# Minibinder swaps against UDP-N-acetylglucosamine 2-epimerase

The target is UDP-N-acetylglucosamine 2-epimerase.

Target sequence: MKIAIILGTRPEIIKMSPIIRECEKQGIEYYILHTGQHYSYEMDKIFFEQLKLPQAKYNLDVGSGLHGKQTAKMLAGIEEILIKDRPDVVLVQGDTNTVLAGALAASKLQIKIGHVEAGLRSFDRTMPEETNRIIADHTSDYLFAPTETSNT

Starting binder: QEVLYFGDIDENDPDLRSYFPDYFDEDSEDNYVFLGAAKMIMEDEDGEILTLVLAQFESDGVVYTPAYISVN

In silico complex, binder last:
């Protein structure tokens, strides 16, 4: 049993930290894949250390850019890693381009997907994050929804 | 790779308190309010069983999101 945790922003690192700590505590085989959506992995290394989290096994250092180009770089990089280090399940959290790319790459490789905080909706279809959340929810196998958004 | 169980769980789940004992400690000064949880049970191709439980608790306006994970 191997878990891949895919994240690319500091809010995602915070929200996934209880899962990461539980994996460490129980000796679960897992890895962290850092996309570098907001900050390079080198800049985020200190943030992992301050949270007392283990370092990411993989980093893509995608950087900022247009949503389509950023997502395309993430999709390609994530797919490459998932092929060479195949997990049994991928966990993603939230509504970022990292979440979209992680869910799509795993779905196309027939890898099971857990979406943490699934079903959170702004109901504003003009927000790129709402589009990402809709697609990630539909491509995920396991939706860990907050109680206040259980209308799906 | 097979899903054995997925769904929301509540206070009636017989194992919920064993997943998160610190959040149900009646002697604690932290009065946690259980907001909800979801449980997944998955079997891999080697027959290993993953149990993953994500829960939400609230205390003094702060929401906590602990995780329980086991593989056997």
């Amino acid at each position: 049993m191997k878990i891949a945790i895919i994240l690319g922003t500091r809010p995602e690192i915070i929200k996934m930290s209880p899962i990461i700590r539980e994996c460490e505590k129980q000796g679960i085989e897992y890895y962290i894949l850092h996309t570098g959506q907001h900050y390079s992995y080198e800049m985020d290394k200190i943030f992992f250390e301050q949270l007392k989290l283990p370092q990411a096994k993989y980093n893509l250092d995608v950087g900022s850019g247009l949503h389509g180009k950023q997502t395309a770089k993430m999709l390609a990089g994530i797919e490459e890693i998932l092929i060479k280090d195949r997990p049994d399940v991928v966990l993603v959290q939230g509504d970022t381009n990292t979440v979209l790319a992680g869910a799509l790459a795993a779905s196309k490789l027939q890898i099971k997907i857990g979406h943490v905080e699934a079903g959170l909706r702004s109901f504003d279809r003009t927000m790129p994050e709402e589009t990402n959340r809709i697609i990630a929810d539909h491509t995920s196998d396991y939706l860990f929804a907050p109680t206040e958004t259980s209308n799906t | 790779q097979e899903v054995l169980y997925f769904g929301d769980i509540d206070e009636n789940d017989p194992d919920l308190r064993s997943y998160f004992p610190d959040y149900f400690d009646e002697d604690s000064e932290d009065n946690y309010v259980f907001l909800g949880a979801a449980k997944m049970i998955m079997e891999d191709e080697d027959g290993e069983i993953l149990t993953l439980v994500l829960a939400q608790f609230e205390s003094d306006g702060v929401v906590y999101t602990p995780a329980y994970i086991s593989v056997n």

All structures and binding effects here are computed, and confirming them would take experiments.

## Ala67Tyr and Ile69Trp

The first mutant enlarges two residues on binder strand 5. In the starting design, which is the initial baseline, Ala67 touches target Ile19, while Ile69 lies against target Glu22 and Ile28 and hydrogen-bonds to Glu22 through its backbone.

The pair is predicted to be very damaging. No reliable complex emerges, perhaps because two large rings cannot fit against the target helix.

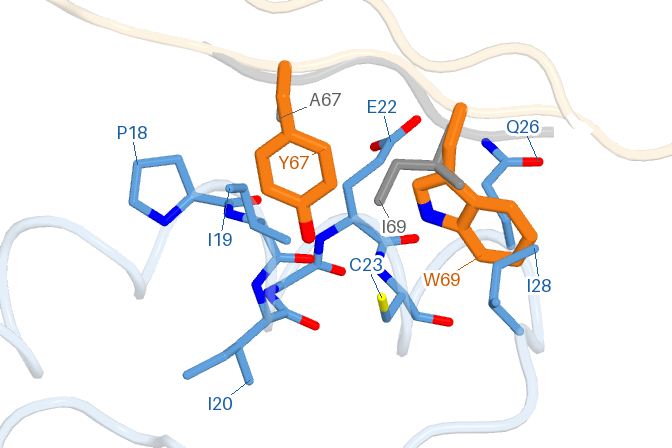
Ala67Tyr and Ile69Trp overlaid on the baseline near target Ile19, Glu22 and Ile28, with old side chains gray, new ones orange and target residues blue. Each close-up shows one of several predicted models, with close polar atoms joined by dashes; some don't hold up in repeat predictions, and the text doesn't count them.

## Asp44Thr and Ser70Ala

Binder Asp44 touches target Met1 and hydrogen-bonds to its backbone, but sits near the like charge of target Asp88. Binder Ser70 only grazes target Ile28.

These swaps are predicted to diminish binding sharply. The binder's placement becomes uncertain, so removing the repulsion apparently does not make up for what the two swaps cost.

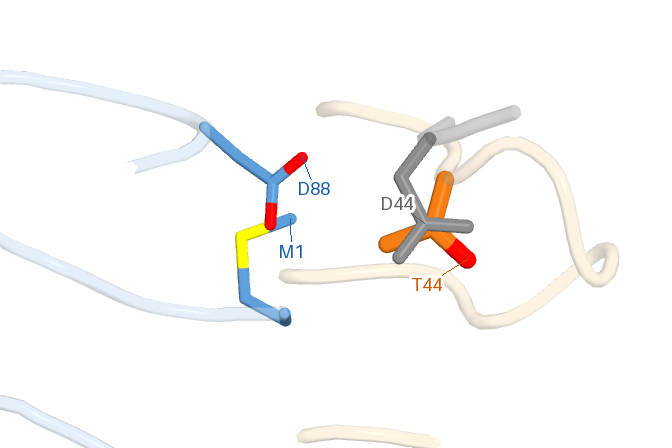
Asp44Thr beside target Met1 and Asp88.

## Phe6Leu and Ile69Gln

Phe6, in a binder loop, rests on target Tyr142, Leu143 and Phe144. Its swap comes with a polar replacement for Ile69, the neighbor of target Glu22 and Ile28.

The result is computed to be strongly unfavorable. With no dependable structure, weaker nonpolar packing at either site is only a possible explanation.

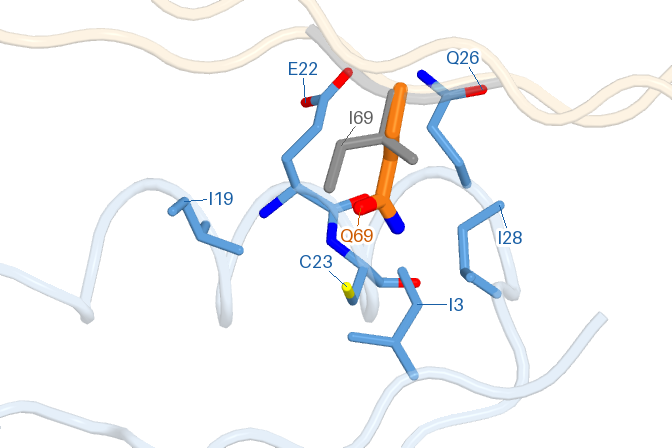
Ile69Gln overlaid on the baseline near target Glu22 and Ile28.

## Leu54Lys and Ile69Pro

Leu54, on binder strand 3, sits among target Ile19, Val116 and Phe144. Binder Ile69 supplies the backbone hydrogen bond to target Glu22.

This mutant is predicted to be highly damaging, and its docking is unresolved. Lysine would bring charge into a greasy patch, while proline lacks a backbone NH and disrupts strands. Either could be responsible.

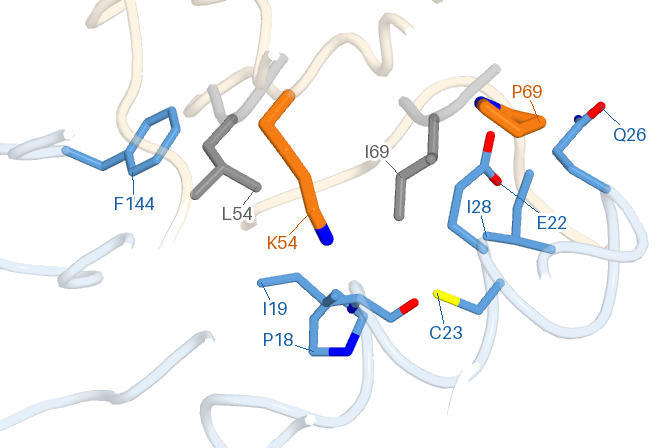
Leu54Lys and Ile69Pro overlaid on the baseline near target Ile19, Glu22 and Phe144.

## Phe6Asp and Leu50Val

Binder Phe6 covers target Tyr142 through Phe144, and Leu50, on strand 3, touches target Met1 and Ile3.

Swapping both is predicted to diminish binding. Asp6 finds no lasting partner, and Val50 trades target Ile3 for Ile28. The binder shifts, gaining contacts with target Pro18, Cys23 and Leu143 while its Val71 leaves target Met1. These gains probably fail to replace the lost packing.

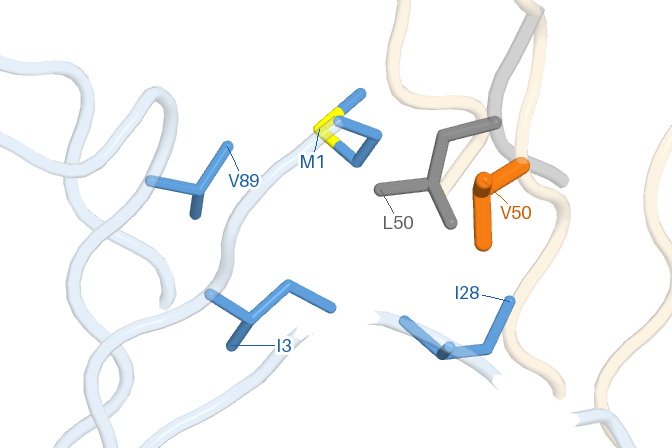
Leu50Val with target Met1, Ile3 and Ile28.

## Leu52Arg and Val71Met

On binder strand 3, Leu52 meets target Leu91 and Phe144. On strand 5, Val71 meets target Met1 and Ile28.

The combination is computed to be very unfavorable and yields no trustworthy arrangement. Burying arginine among nonpolar residues is a likely cost, although the longer methionine may contribute.

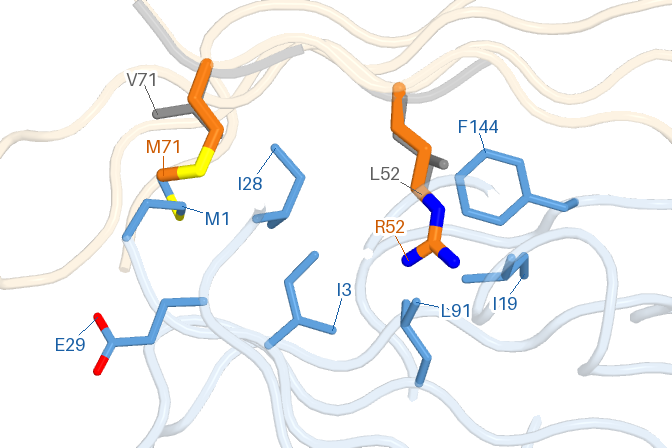
Leu52Arg and Val71Met overlaid on the baseline near target Met1, Ile28, Leu91 and Phe144.

## Ile69Glu and Ser70Met

These swaps replace adjacent binder residues: Ile69, against target Glu22 and Ile28, and Ser70, which skims Ile28.

Together they are predicted to diminish binding greatly. The model cannot place the binder with confidence. Glutamate would plausibly both repel target Glu22 and cover Ile28 poorly.

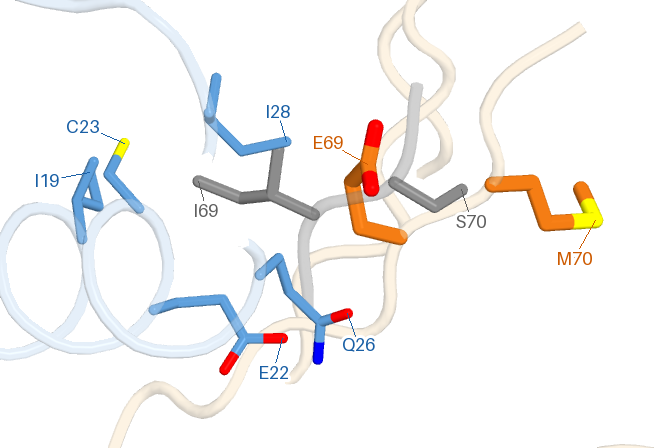
Ile69Glu and Ser70Met overlaid on the baseline near target Glu22 and Ile28.

## Phe6Val and Asp44Ile

Branched aliphatic residues replace binder Phe6, which lies on target Tyr142 through Phe144, and Asp44, which hydrogen-bonds to target Met1.

The effect is predicted to be severely damaging, with no settled binding mode. Valine has less reach than phenylalanine, and isoleucine has no hydrogen-bonding side chain, so both sites may suffer.

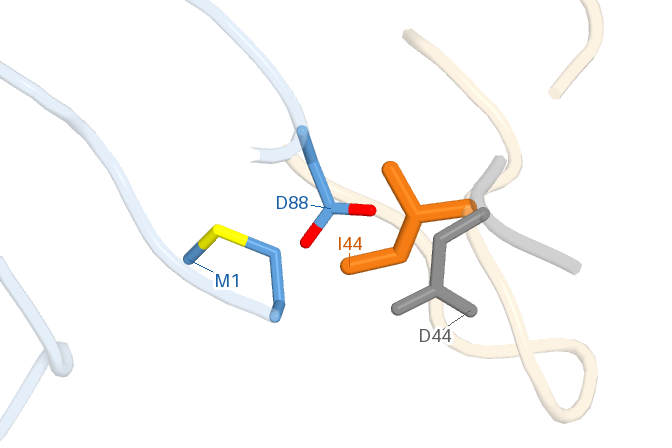
Asp44Ile next to target Met1 and Asp88.

## Tyr19Trp and Met42Phe

Tyr19, in the binder's first helix, has no persistent target contact. Met42, on strand 2, touches target Asp88, Val89 and Lys112.

This pair is predicted to boost binding greatly and becomes the baseline. Phe42 keeps target Asp88 and Lys112, leaves Val89 and adds Met1 and Tyr142, while Trp19 still makes no stable contact. The binder repositions: its Gln1 now hydrogen-bonds to the backbones of target Asp137 and Ser140 and touches Leu143, and its Asp44 loses the bond to target Met1. The broad phenyl ring may fill this surface better, but an indirect effect of Trp19 cannot be excluded.

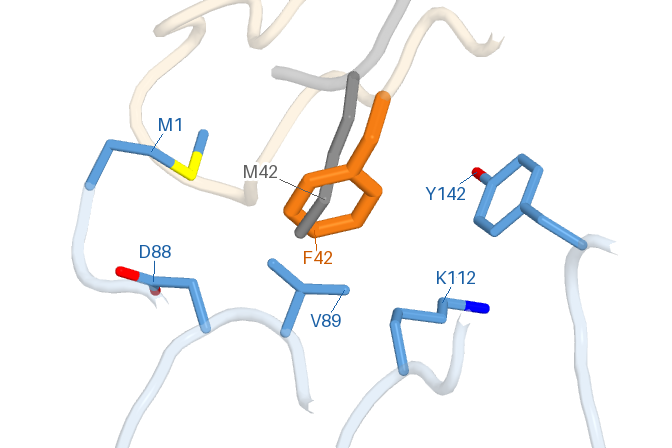
Met42Phe among target Met1, Asp88, Val89, Lys112 and Tyr142.

## Gln1Trp and Asp44Met

Binder Gln1 now hydrogen-bonds to target Asp137 and Ser140, while Asp44 still touches target Met1 near Asp88.

Replacing both is computed to be highly unfavorable. No convincing complex forms in the model, possibly because tryptophan cannot reproduce glutamine's bonds to the target backbone.

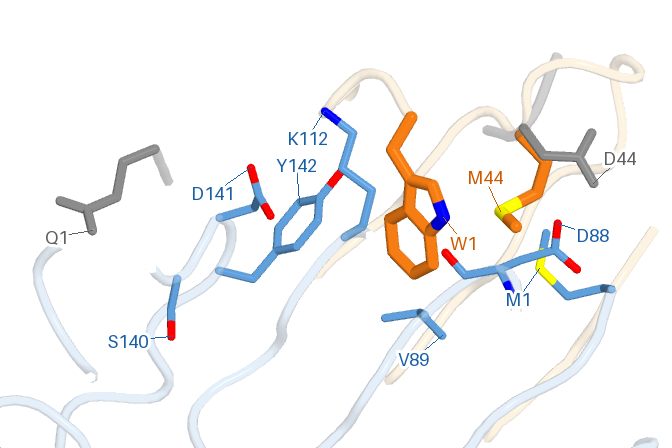
Gln1Trp and Asp44Met overlaid on the baseline near target Met1, Asp88 and Ser140.

## Asp44Trp and Leu52Phe

Aromatic rings replace binder Asp44, beside target Met1, and Leu52, against target Leu91 and Phe144.

The mutant is predicted to be very damaging. Trp44 adds target Asp88 and Phe52 adds target Ile19, but binder Phe42, Glu48 and Ala67 lose contact with target Asp88, Met1 and Pro18, respectively. The extra bulk seems to displace other parts of the interface.

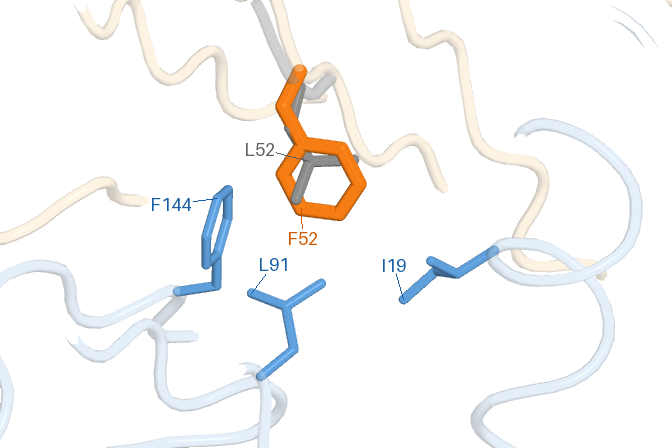
Leu52Phe with target Ile19, Leu91 and Phe144.

## Gln1Ile and Ala67Ile

Binder Gln1 bonds to the backbones of target Asp137 and Ser140, and Ala67 now nestles against target Pro18 and Ile19.

Isoleucine at both sites is predicted to diminish binding steeply, leaving the binder's position in doubt. Lost hydrogen bonds at position 1 and crowding at position 67 are both plausible causes.

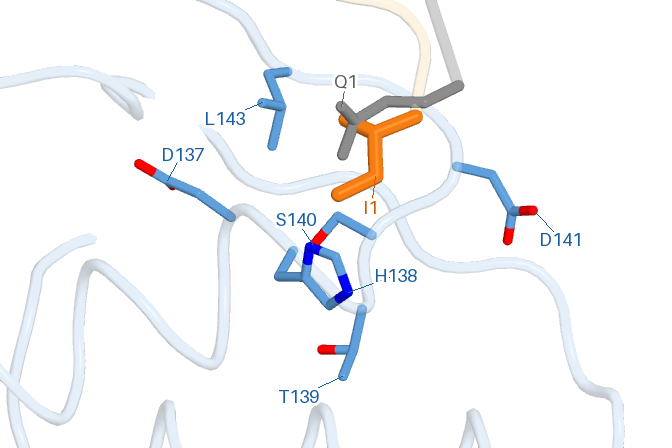
Gln1Ile near target Asp137, Ser140 and Leu143.

## Phe6Met and Ile41Thr

In this baseline, binder Phe6 touches target Phe144 and Ala145 and shares a backbone hydrogen bond with Ala145. Ile41, on strand 2, just brushes target Tyr142.

The swaps are predicted to be advantageous, and both join the baseline. Met6 keeps the backbone bond and moves its packing to target Pro146, while Thr41 remains marginal. A long, flexible side chain may suit this loop, though neither swap is tested alone, and the earlier position 6 mutants had different partners and a different baseline.

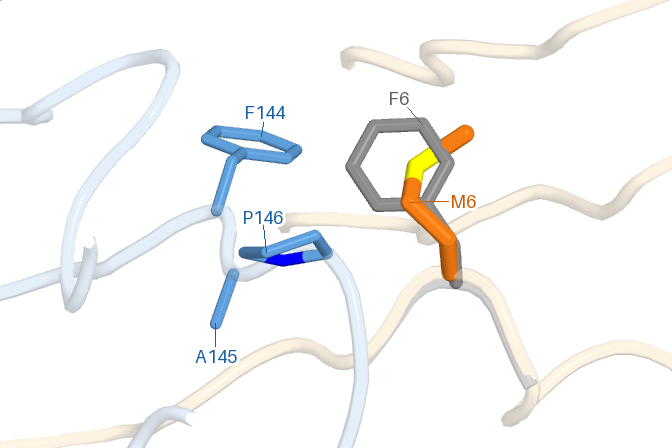
Phe6Met beside target Phe144, Ala145 and Pro146.

## Gly7Met and Leu52Ile

Binder Gly7, in a loop, lightly touches target Pro146. Leu52 rests on target Leu91 and Phe144.

This combination is computed to be unfavorable. Ile52 keeps both partners, and Met7 only grazes target Thr147. Binder Thr41 gains a backbone bond to target Tyr142 and Ile69 reaches target Ile19, but binder Tyr5 loses target Thr147 and Glu148, and Ala38 loses target Phe144. Giving up glycine's flexibility may disturb neighboring packing.

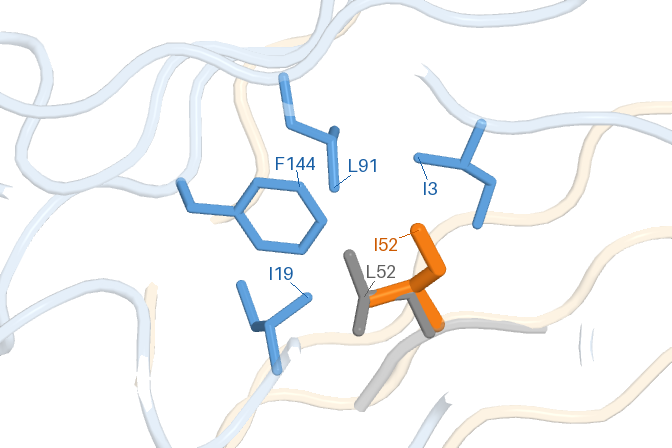
Leu52Ile with target Leu91 and Phe144.

## Glu2Asp and Leu50Phe

Glu2, on binder strand 1, pairs its backbone with target Asp141 and Leu143 and touches Tyr142. Binder Leu50 lies against target Met1 and Ile3.

The pair is predicted to diminish binding. Both new residues keep the same partners, and binder Leu4 adds target Leu143, so the contacts do not explain the decline.

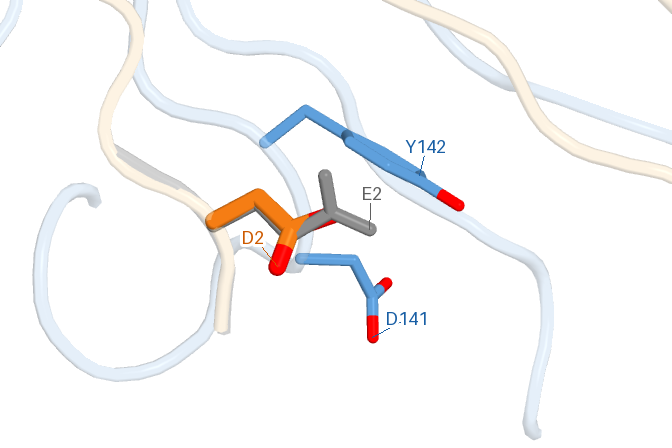
Glu2Asp beside target Asp141 and Tyr142.

## Phe42Tyr and Glu48Val

Binder Phe42 touches target Met1, Asp88, Lys112 and Tyr142. Glu48, on strand 3, hydrogen-bonds to the backbone of target Met1.

These swaps are predicted to be tolerated, with little net change, and the baseline stays. Tyr42 exchanges target Asp88 for Val89, which binder Leu50 also reaches, and Val48 leans on Met1 without the bond. Added packing may offset the lost polar interaction.

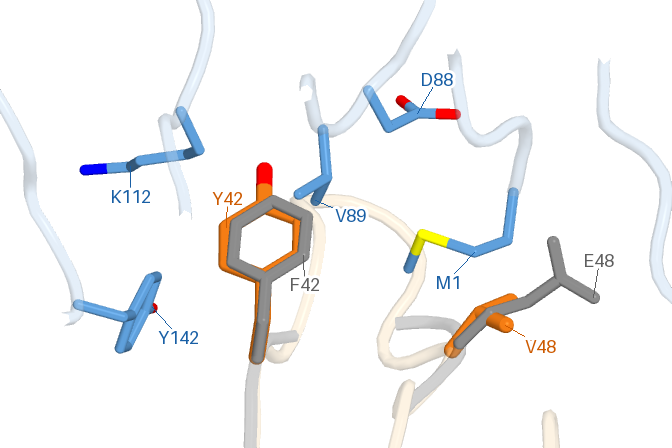
Phe42Tyr and Glu48Val near target Met1, Val89, Lys112 and Tyr142.

## Leu54Ile and Ile69Val

Binder Leu54 contacts target Ile19, Val116 and Phe144, while Ile69 contacts target Glu22 and Ile28.

The mutant is computed to be about neutral and is not carried forward. Ile54 loses target Ile19, but binder Leu52 picks it up. Val69 keeps its partners and backbone bond and adds target Cys23. Compact nonpolar residues can apparently share out the same surface.

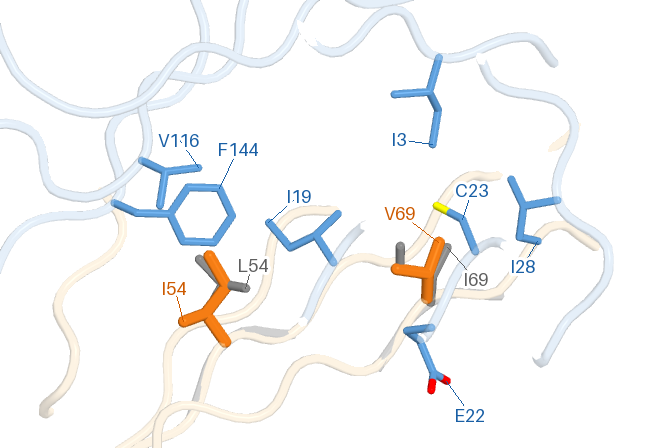
Leu54Ile and Ile69Val near target Ile19, Glu22, Cys23 and Phe144.

## Glu48Arg and Ile69Tyr

One swap reverses the charge of binder Glu48, which bonds to target Met1. The other puts a ring in place of Ile69, beside target Glu22 and Ile28.

The outcome is predicted to be strongly damaging, with no credible docked structure. Tyrosine may crowd the target helix, and arginine is unlikely to reproduce glutamate's bond.

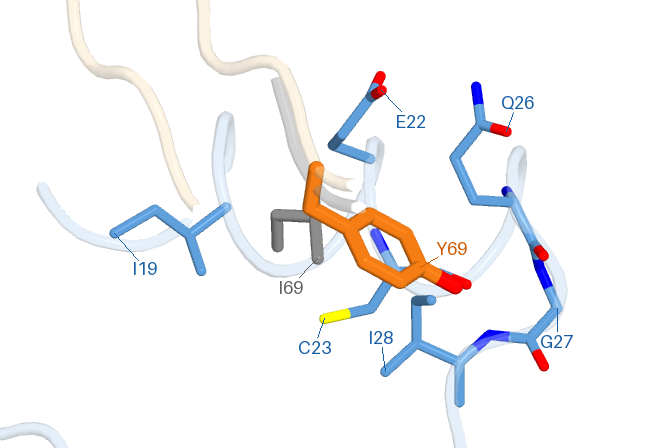
Ile69Tyr overlaid on the baseline near target Glu22, Gln26 and Ile28.

## Asp44Glu and Leu54Ile

Binder Asp44 touches target Met1 close to Asp88, and Leu54 sits among target Ile19, Val116 and Phe144.

This pair is predicted to diminish binding, so the baseline stands. Glu44 now touches the like-charged Asp88, Ile54 again loses Ile19, and target Thr147 passes from binder Tyr5 to Met6. Leu54Ile was tolerated alongside Ile69Val, which suggests repulsion from Glu44, although this time no neighbor newly covers Ile19.

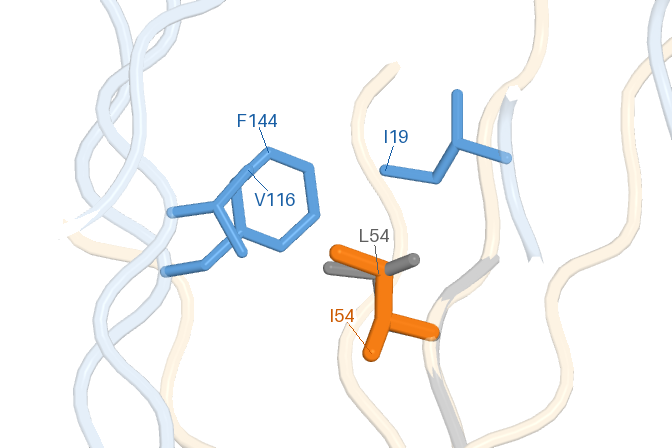
Leu54Ile with target Ile19, Val116 and Phe144.

## What the predictions favor

The best design carries Phe6Met, Tyr19Trp, Ile41Thr and Met42Phe. It has a confidently modeled interface and is predicted to bind far better than the start.

Final binder: QEVLYMGDIDENDPDLRSWFPDYFDEDSEDNYVFLGAAKMTFEDEDGEILTLVLAQFESDGVVYTPAYISVN

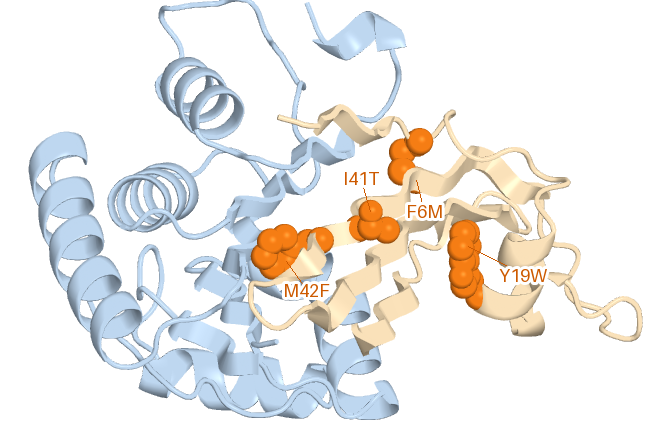
The final complex, with the target pale blue, the binder pale orange and side chains that differ from the start as orange spheres.

The predictions favor a binder whose Glu2, Leu4 and Met6 pair their backbones with target Asp141, Leu143 and Ala145. Polar Gln1 and Tyr5 flank this stretch, bonding to target Asp137, Ser140 and Asn151.

Beside it, target Ile3, Ile19, Leu91, Val116 and Phe144 form a nonpolar surface suited to leucines at binder positions 50, 52 and 54, with Ala38 and Met40 also covering Phe144. Binder position 42 favors an aromatic ring near target Lys112 and Tyr142. Along the target helix, the predictions favor small Ala67 and a compact isoleucine or valine at binder position 69.

Designs fare worse with charge at binder positions 52 or 54, extra bulk at 67, aromatic, polar or proline residues at 69, or nonpolar replacements for Gln1. Binder Asp44 also appears worth keeping despite nearby target Asp88, since every mutant replacing it is computed to be unfavorable. All swaps come in pairs, so these single-position preferences remain inferences.